Researcher: What surface does this nanobody cover on its target, a DUF3764 domain-containing protein from an unclassified Synechococcus?
Target sequence: MLTHIVTFDLAVPYSQWLEGFDAHAAKRTEFGITTVFRGKAADADDKVCVILQAEPGVLERFMEASAEAMKDAGHKPETTQVKVYTA
Starting nanobody: QVQLVETGGGLVQTGGSLRLSCKASGRTSSIPLMGWFRQAPGKERDFVAKIIRYGDDTTYADSVKGRFTISRDNASNMVYLLMNNLKPEDTAVYYCAARNMYRPPSSDDRKGLYWGQGTQVTVSS

The predicted pose of the binder on its target:
Amino acid sequence: MLTHIVTFDLAVPYSQWLEGFDAHAAKRTEFGITTVFRGKAADADDKVCVILQAEPGVLERFMEASAEAMKDAGHKPETTQVKVYTA
Amino acid sequence: QVQLVETGGGLVQTGGSLRLSCKASGRTSSIPLMGWFRQAPGKERDFVAKIIRYGDDTTYADSVKGRFTISRDNASNMVYLLMNNLKPEDTAVYYCAARNMYRPPSSDDRKGLYWGQGTQVTVSS
Repeated sequence: MLTHIVTFDLAVPYSQWLEGFDAHAAKRTEFGITTVFRGKAADADDKVCVILQAEPGVLERFMEASAEAMKDAGHKPETTQVKVYTA
Repeated sequence: QVQLVETGGGLVQTGGSLRLSCKASGRTSSIPLMGWFRQAPGKERDFVAKIIRYGDDTTYADSVKGRFTISRDNASNMVYLLMNNLKPEDTAVYYCAARNMYRPPSSDDRKGLYWGQGTQVTVSS
């Protein structure tokens, strides 16, 4: 089980990004991905953190399978950072 | 952001072996997918192999299955391509590539895929 802490900036309003993120919730669960947290910075509406848990490779398979469906989700290019942890 | 440097190319006889290396530097934790492409003279750049940073997933082009092996060392940020039983048709410039799979793609997103400068592999008869 890996914990992925993902941060990125938005090019769209947070509510628009959030609607798109939540629309994929059933598919994330089908792949075995647990959403531990999704939210924005306390002092900025355009900085997002999501925390996802999955077995090794699962998140990557989900992203590949879902790429076309999630195209243009509003992430600013080159702002995505990921830190990966295990217990 | 991410820089990729290939090494290990050269001249080898048909049936020989080479191991290509790719060193990644920069924000490497954000690039879970790395792989190799090759471009023969007068041809488009073709997929060879890919590997993800976590887990055991590897994918190969049909033309190299059973002959090439991709591997990685996460601690050193290295990806390797072991090429056995080389044939003249394997002659190409080999490029290391990396992709941030942790974000959705964008219509304007040419920066989601990083390339090395390439290393030449020449297989003589």

Modeller: It covers a helical face bearing both charged and nonpolar side chains, along with the neighbouring strands and loops. Every structure and binding outcome here is a prediction, with no measurement behind it. Numbering runs sequentially along each chain, without an antibody scheme.

Researcher: Does P105G, in the binder's CDR3, hurt or help binding?

Modeller: It hurts, in the prediction. The proline rests against target A67 and K71 and forms a backbone hydrogen bond with D72. With glycine, no reliable placement emerges, perhaps because the loop loses proline's rigidity. The starting design stays.

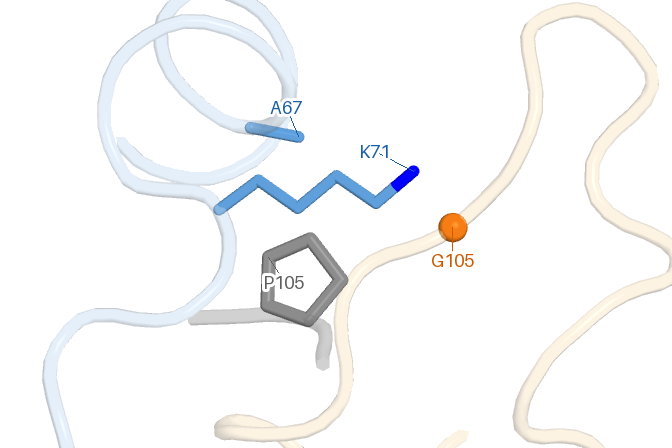
P105G, laid onto the earlier design's pose, near target A67 and K71, with old side chains gray, new ones orange and target residues blue. The close-ups each come from a single predicted structure, whose polar contacts are dashed; the description keeps to bonds found in a majority of the models.

Researcher: True or false: P32L in CDR1 with I52L in CDR2 makes a weaker binder.

Modeller: False, it is predicted to be stronger. Both original residues touch target E60. The leucines keep that contact, while L32 adds target M63 and L52 adds G57, so they may fill the surface better. The pose also shifts, moving binder M101 from target E60 and E64 to M63 and V82. Neither mutation earns the credit alone here, and both enter the best design so far.

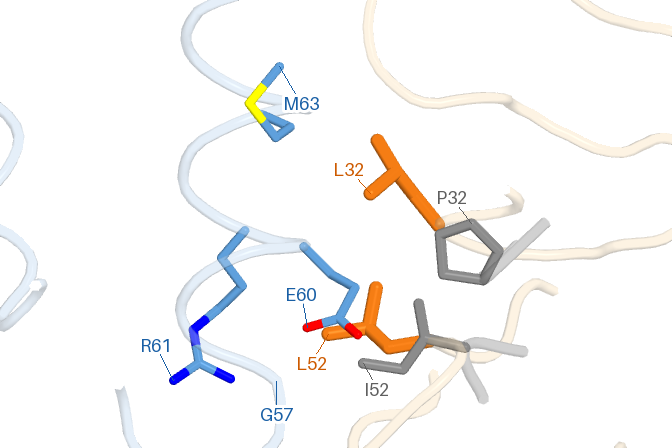
P32L and I52L beside target G57, E60, R61 and M63.

Researcher: Are R53K and G55S, both in CDR2, worth making?

Modeller: Probably not; predicted binding falls sharply. Binder R53 lies against target E60, and G55 only grazes P56 and G57. Lysine keeps the charge, yet the variant has no dependable pose. Either arginine's shape or glycine's backbone freedom could matter. Both mutations are dropped.

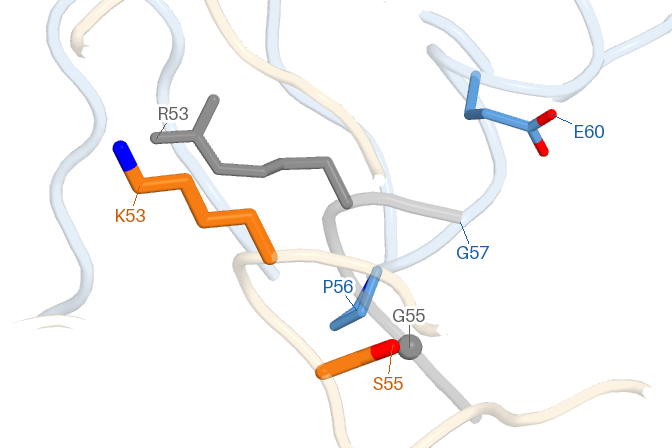
R53K and G55S near target P56, G57 and E60.

Researcher: Do D57E in CDR2 and Y102P in CDR3 help or hurt?

Modeller: They are predicted to hurt badly. Binder D57 forms a salt bridge with target R61, and Y102 nestles among M63, M70, H75, P77 and T80. The variant cannot be placed with confidence. Losing the large ring seems the likelier cause, though the longer acid may contribute. Neither is kept.

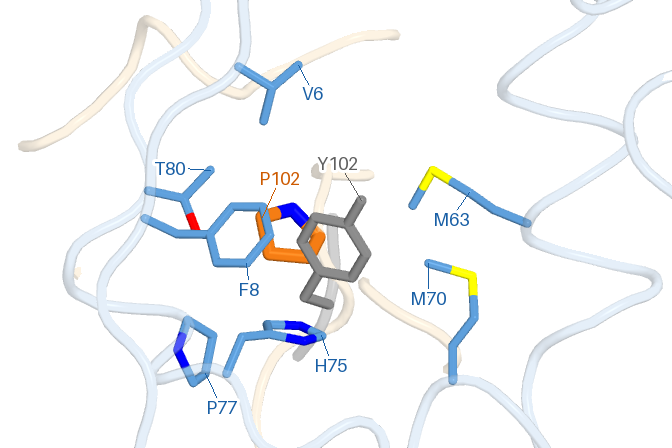
Y102P amid target V6, F8, M63, M70, H75, P77 and T80.

Researcher: True or false: S29Q in CDR1, together with G55S, weakens binding.

Modeller: True, and by a large predicted margin. Binder S29 hydrogen-bonds to the backbone of target V82, and glutamine may be too long for that spacing. G55 again gains a side chain near target P56 and G57. With no trustworthy pose, the causes cannot be separated, and the pair is discarded.

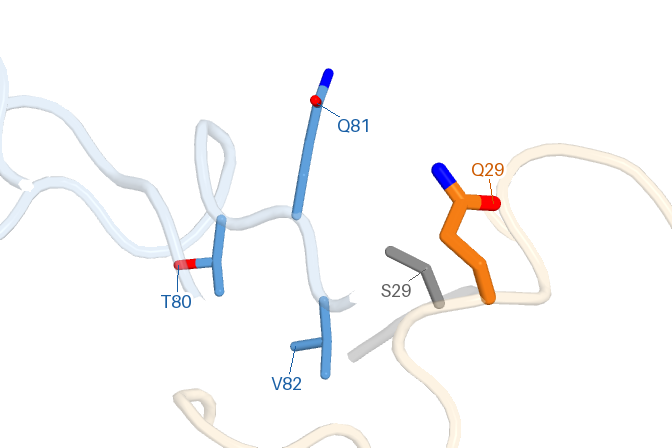
S29Q beside target T80, Q81 and V82.

Researcher: What about Y54L with G55I in CDR2? Worth it?

Modeller: Probably not; a steep loss of binding is expected. Binder Y54 spreads across target L2, P56, E60 and V84. Leucine offers less surface, and a branched isoleucine next door may strain the turn. No convincing complex emerges, so the best design so far stands.

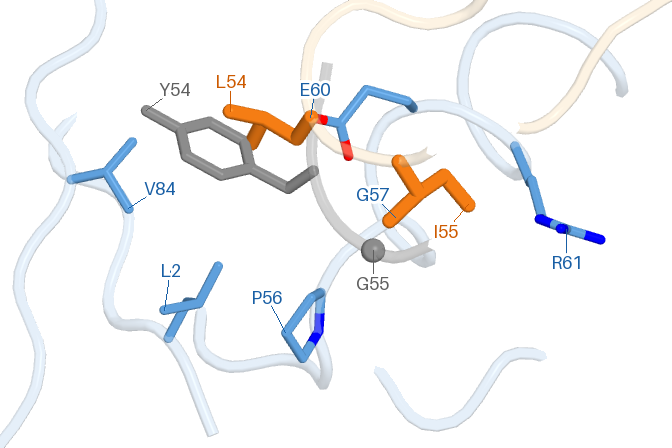
Y54L and G55I near target L2, P56, G57, E60, R61 and V84.

Researcher: Would R27Y in CDR1 and P105E in CDR3 hurt or help?

Modeller: They hurt greatly, by prediction. Binder R27 hydrogen-bonds to the backbone of target E78, while P105 now only brushes E68 and K71. The variant's placement is uncertain. Tyrosine may not reproduce arginine's bond, and glutamate would give up proline's stiffness while bringing like charges together. Both are left behind.

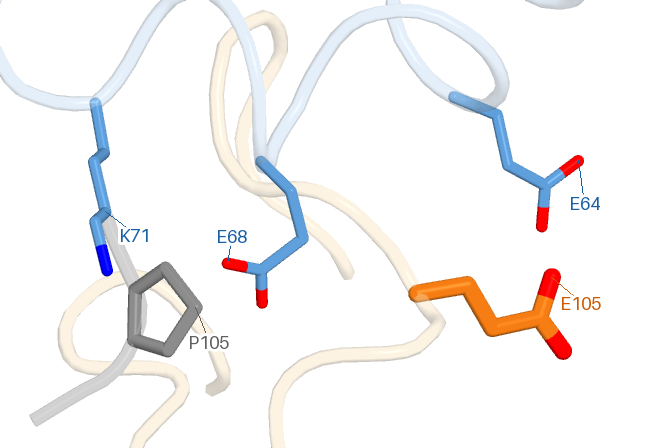
P105E, laid onto the earlier design's pose, near target E64, E68 and K71.

Researcher: True or false: M101W in CDR3 gives a weaker binder.

Modeller: True, modelled binding is weaker. Methionine touches target M63 and V82, and tryptophan extends to V6 and L59 as well. However, binder Y102 loses its contact with M63, which suggests the two bulky neighbours crowd each other. This variant is set aside.

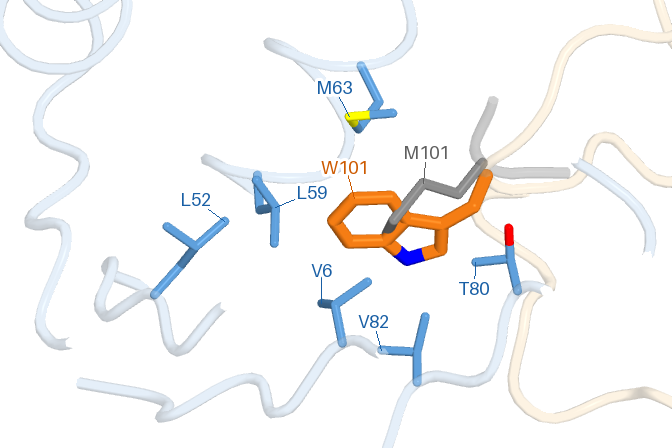
M101W among target V6, L52, L59, M63, T80 and V82.

Researcher: Is L52I in CDR2 with R99Y in CDR3 worthwhile?

Modeller: Probably not; binding is predicted to fall. Isoleucine keeps target E60 but loses G57, and neither residue at binder position 99 makes a lasting contact. The pose shifts: binder L32 trades target E60 and M63 for V82, and S29 loses its hydrogen bond. That rearrangement may explain the loss, and neither mutation stays.

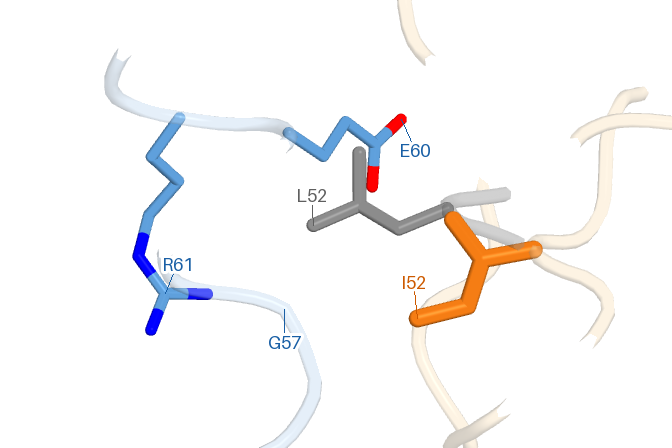
L52I beside target G57, E60 and R61.

Researcher: Does M101W combined with Y102F, both in CDR3, hurt or help?

Modeller: It helps, according to the prediction. Tryptophan again extends from target M63 and V82 to V6 and L59. Phenylalanine, unlike the tyrosine it replaces, reaches target F8, and it keeps M63, H75, P77 and T80, though M70 drops out. Since M101W alone is unfavorable, removing the hydroxyl seems to let both rings fit this largely nonpolar pocket. Y102F alone is untested. The pair joins the best design so far.

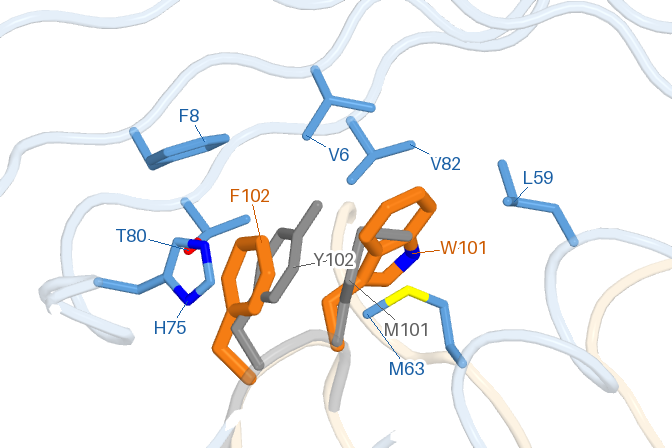
M101W and Y102F among target V6, F8, L59, M63, H75, T80 and V82.

Researcher: True or false: L32V in CDR1 plus G55L in CDR2 weakens binding.

Modeller: True, it is predicted to be much weaker. Binder L32 spans target E60 and M63, which the shorter valine may not manage, while leucine adds bulk where G55 skims P56 and G57. No credible pose is found, either change could be responsible, and both are dropped.

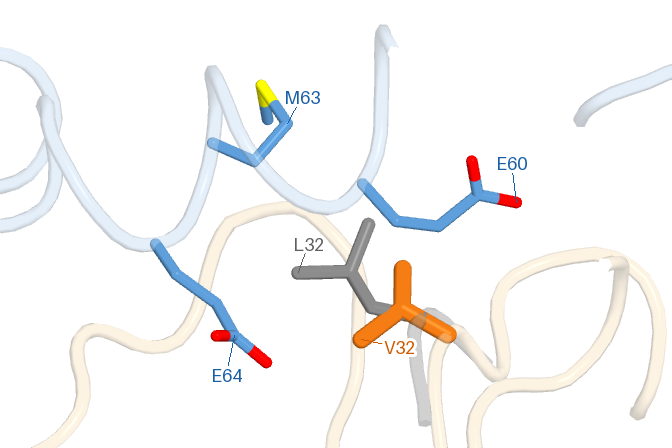
L32V near target E60, M63 and E64.

Researcher: Are Y54R in CDR2 and F102Y in CDR3 worth having?

Modeller: Probably not; expected binding drops heavily, and the variant has no reliable pose. Arginine puts a charge where binder Y54 covers target L2, P56, E60 and V84, a mostly nonpolar patch. F102Y restores the hydroxyl near target F8, recreating the apparently awkward pairing with binder W101. Neither carries forward.

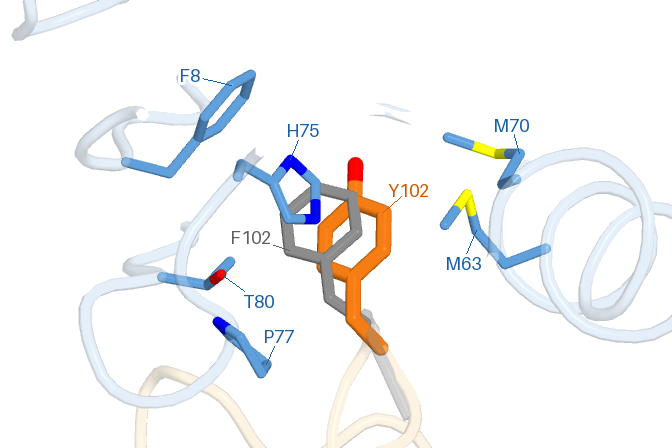
F102Y amid target F8, M63, M70, H75, P77 and T80.

Researcher: Do W101Y and F102S in CDR3 help or hurt?

Modeller: The prediction is that they hurt severely. Tyrosine gains a hydrogen bond to target E60 but gives up V6 and L59. Serine touches P77, E78 and T80, losing F8, M63 and H75, and binder S30 slips off T80. The new bond apparently cannot offset the emptied pocket, so the previous rings stay.

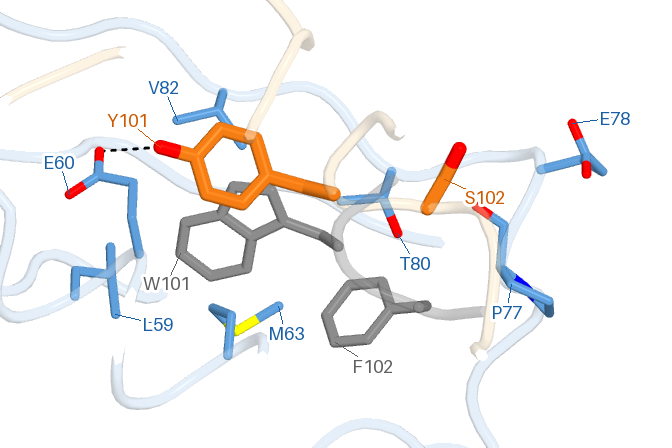
W101Y and F102S near target L59, E60, M63, P77, E78, T80 and V82.

Researcher: True or false: K50Y with Y54H, both in CDR2, makes a weaker binder.

Modeller: True, far weaker in the model. Binder K50 forms a salt bridge with target E64, which tyrosine scarcely reaches. Histidine keeps L2, E60 and V84 and adds hydrogen bonds to E60, but loses P56. Those bonds seem poor compensation for the charge pair and the larger ring. The variant is discarded.

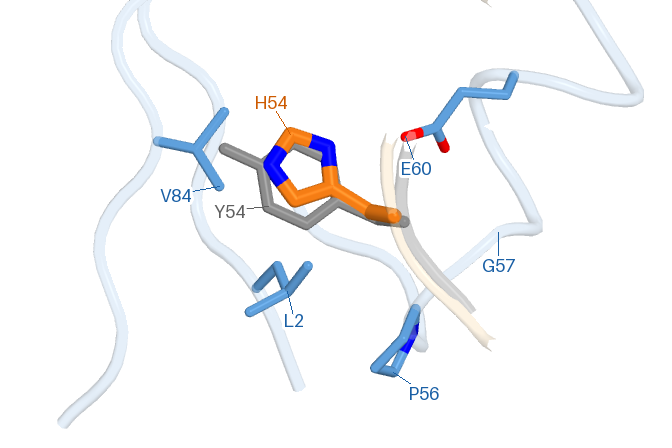
Y54H beside target L2, P56, G57, E60 and V84.

Researcher: Is P104A in CDR3 worth it?

Modeller: Probably, yes; a gain in binding is predicted. In the current pose the proline has no persistent contact, whereas alanine sits against target K71. Binder R53 also picks up contact with target E60. Releasing the proline's constraint may let the loop settle closer. P104A becomes part of the best design so far.

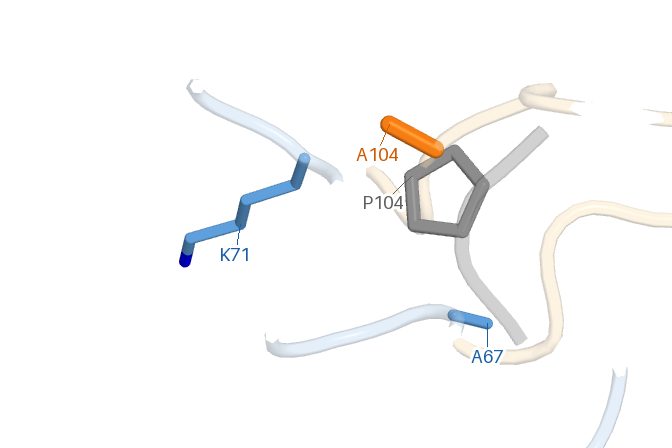
P104A near target A67 and K71.

Researcher: Does L52I on its own, in CDR2, hurt or help?

Modeller: It hurts, and the predicted loss is large. Isoleucine holds target E60 but loses G57, while binder R53 loses E60 and Y54 loses P56. Branching closer to the backbone seems to unseat this stretch of the loop. Leucine stays, and this result suggests it contributes to the earlier gain alongside P32L.

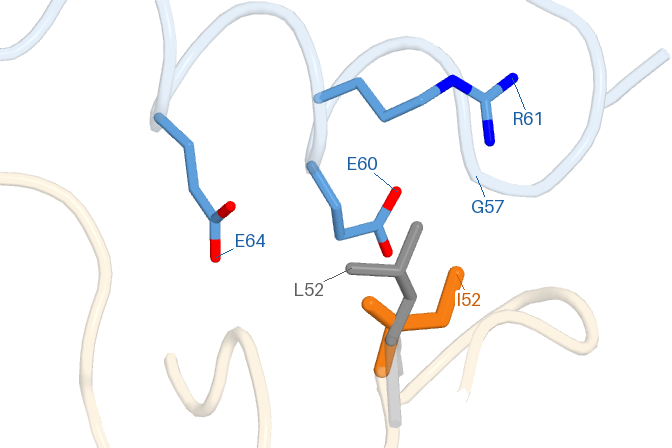
L52I beside target G57, E60, R61 and E64.

Researcher: True or false: L33I in CDR1 with F102I in CDR3 weakens binding.

Modeller: True, computed binding is much weaker. Binder position 33 touches target E64 either way. At 102, isoleucine keeps target F8, H75 and T80 but loses M63, M70 and P77. Binder S30, R53 and A104 also lose contacts, although Y54 gains a backbone hydrogen bond to target E60. The missing ring is the likelier cause, but it is not isolated. Neither mutation is kept.

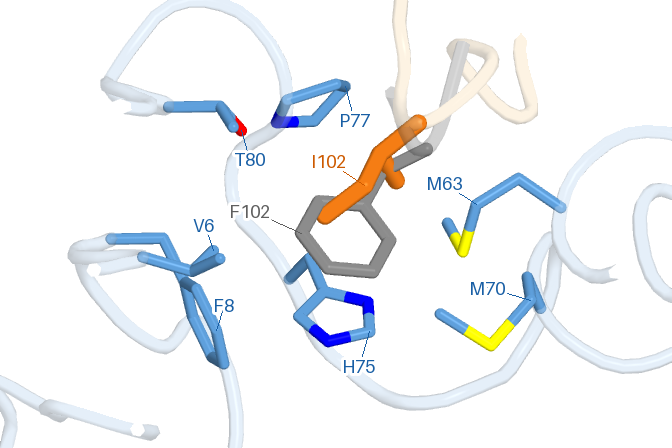
F102I amid target V6, F8, M63, M70, H75, P77 and T80.

Researcher: Which design is best overall?

Modeller: The one carrying P32L, I52L, M101W, Y102F and P104A. It is predicted to bind far better than the starting nanobody, with a confidently modelled interface.
Final sequence: QVQLVETGGGLVQTGGSLRLSCKASGRTSSILLMGWFRQAPGKERDFVAKILRYGDDTTYADSVKGRFTISRDNASNMVYLLMNNLKPEDTAVYYCAARNWFRAPSSDDRKGLYWGQGTQVTVSS

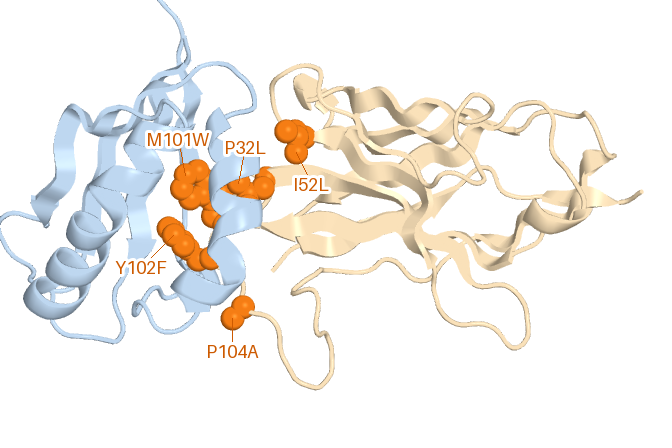
The whole final complex, with the target pale blue, the binder pale orange and side chains that differ from the start as orange spheres.

Researcher: What does this target want from a binder?

Modeller: The predictions favor paired aromatic rings in CDR3, with W101 against target V6, L59, M63, T80 and V82, and F102 against F8, M63, M70, H75, P77 and T80. They also favor leucines at binder 32 and 52, flanking target E60, and a small alanine at 104 beside target K71.

Around that core, the preferred design keeps Y54 over target L2, P56 and V84, and salt bridges from binder K50 to target E64 and binder D57 to target R61. Binder R27 and S29 hydrogen-bond to the target backbone at E78 and V82. These binder residues are only changed in pairs, so their individual importance is less certain.

The predictions argue against isoleucine at binder 52, glycine at 105, tyrosine at 102 beside W101, and giving up the ring at 102. Every variant replacing G55 also fares badly, though each carries a second mutation. Overall, they favor snug nonpolar contact over extra hydrogen bonds gained at its expense.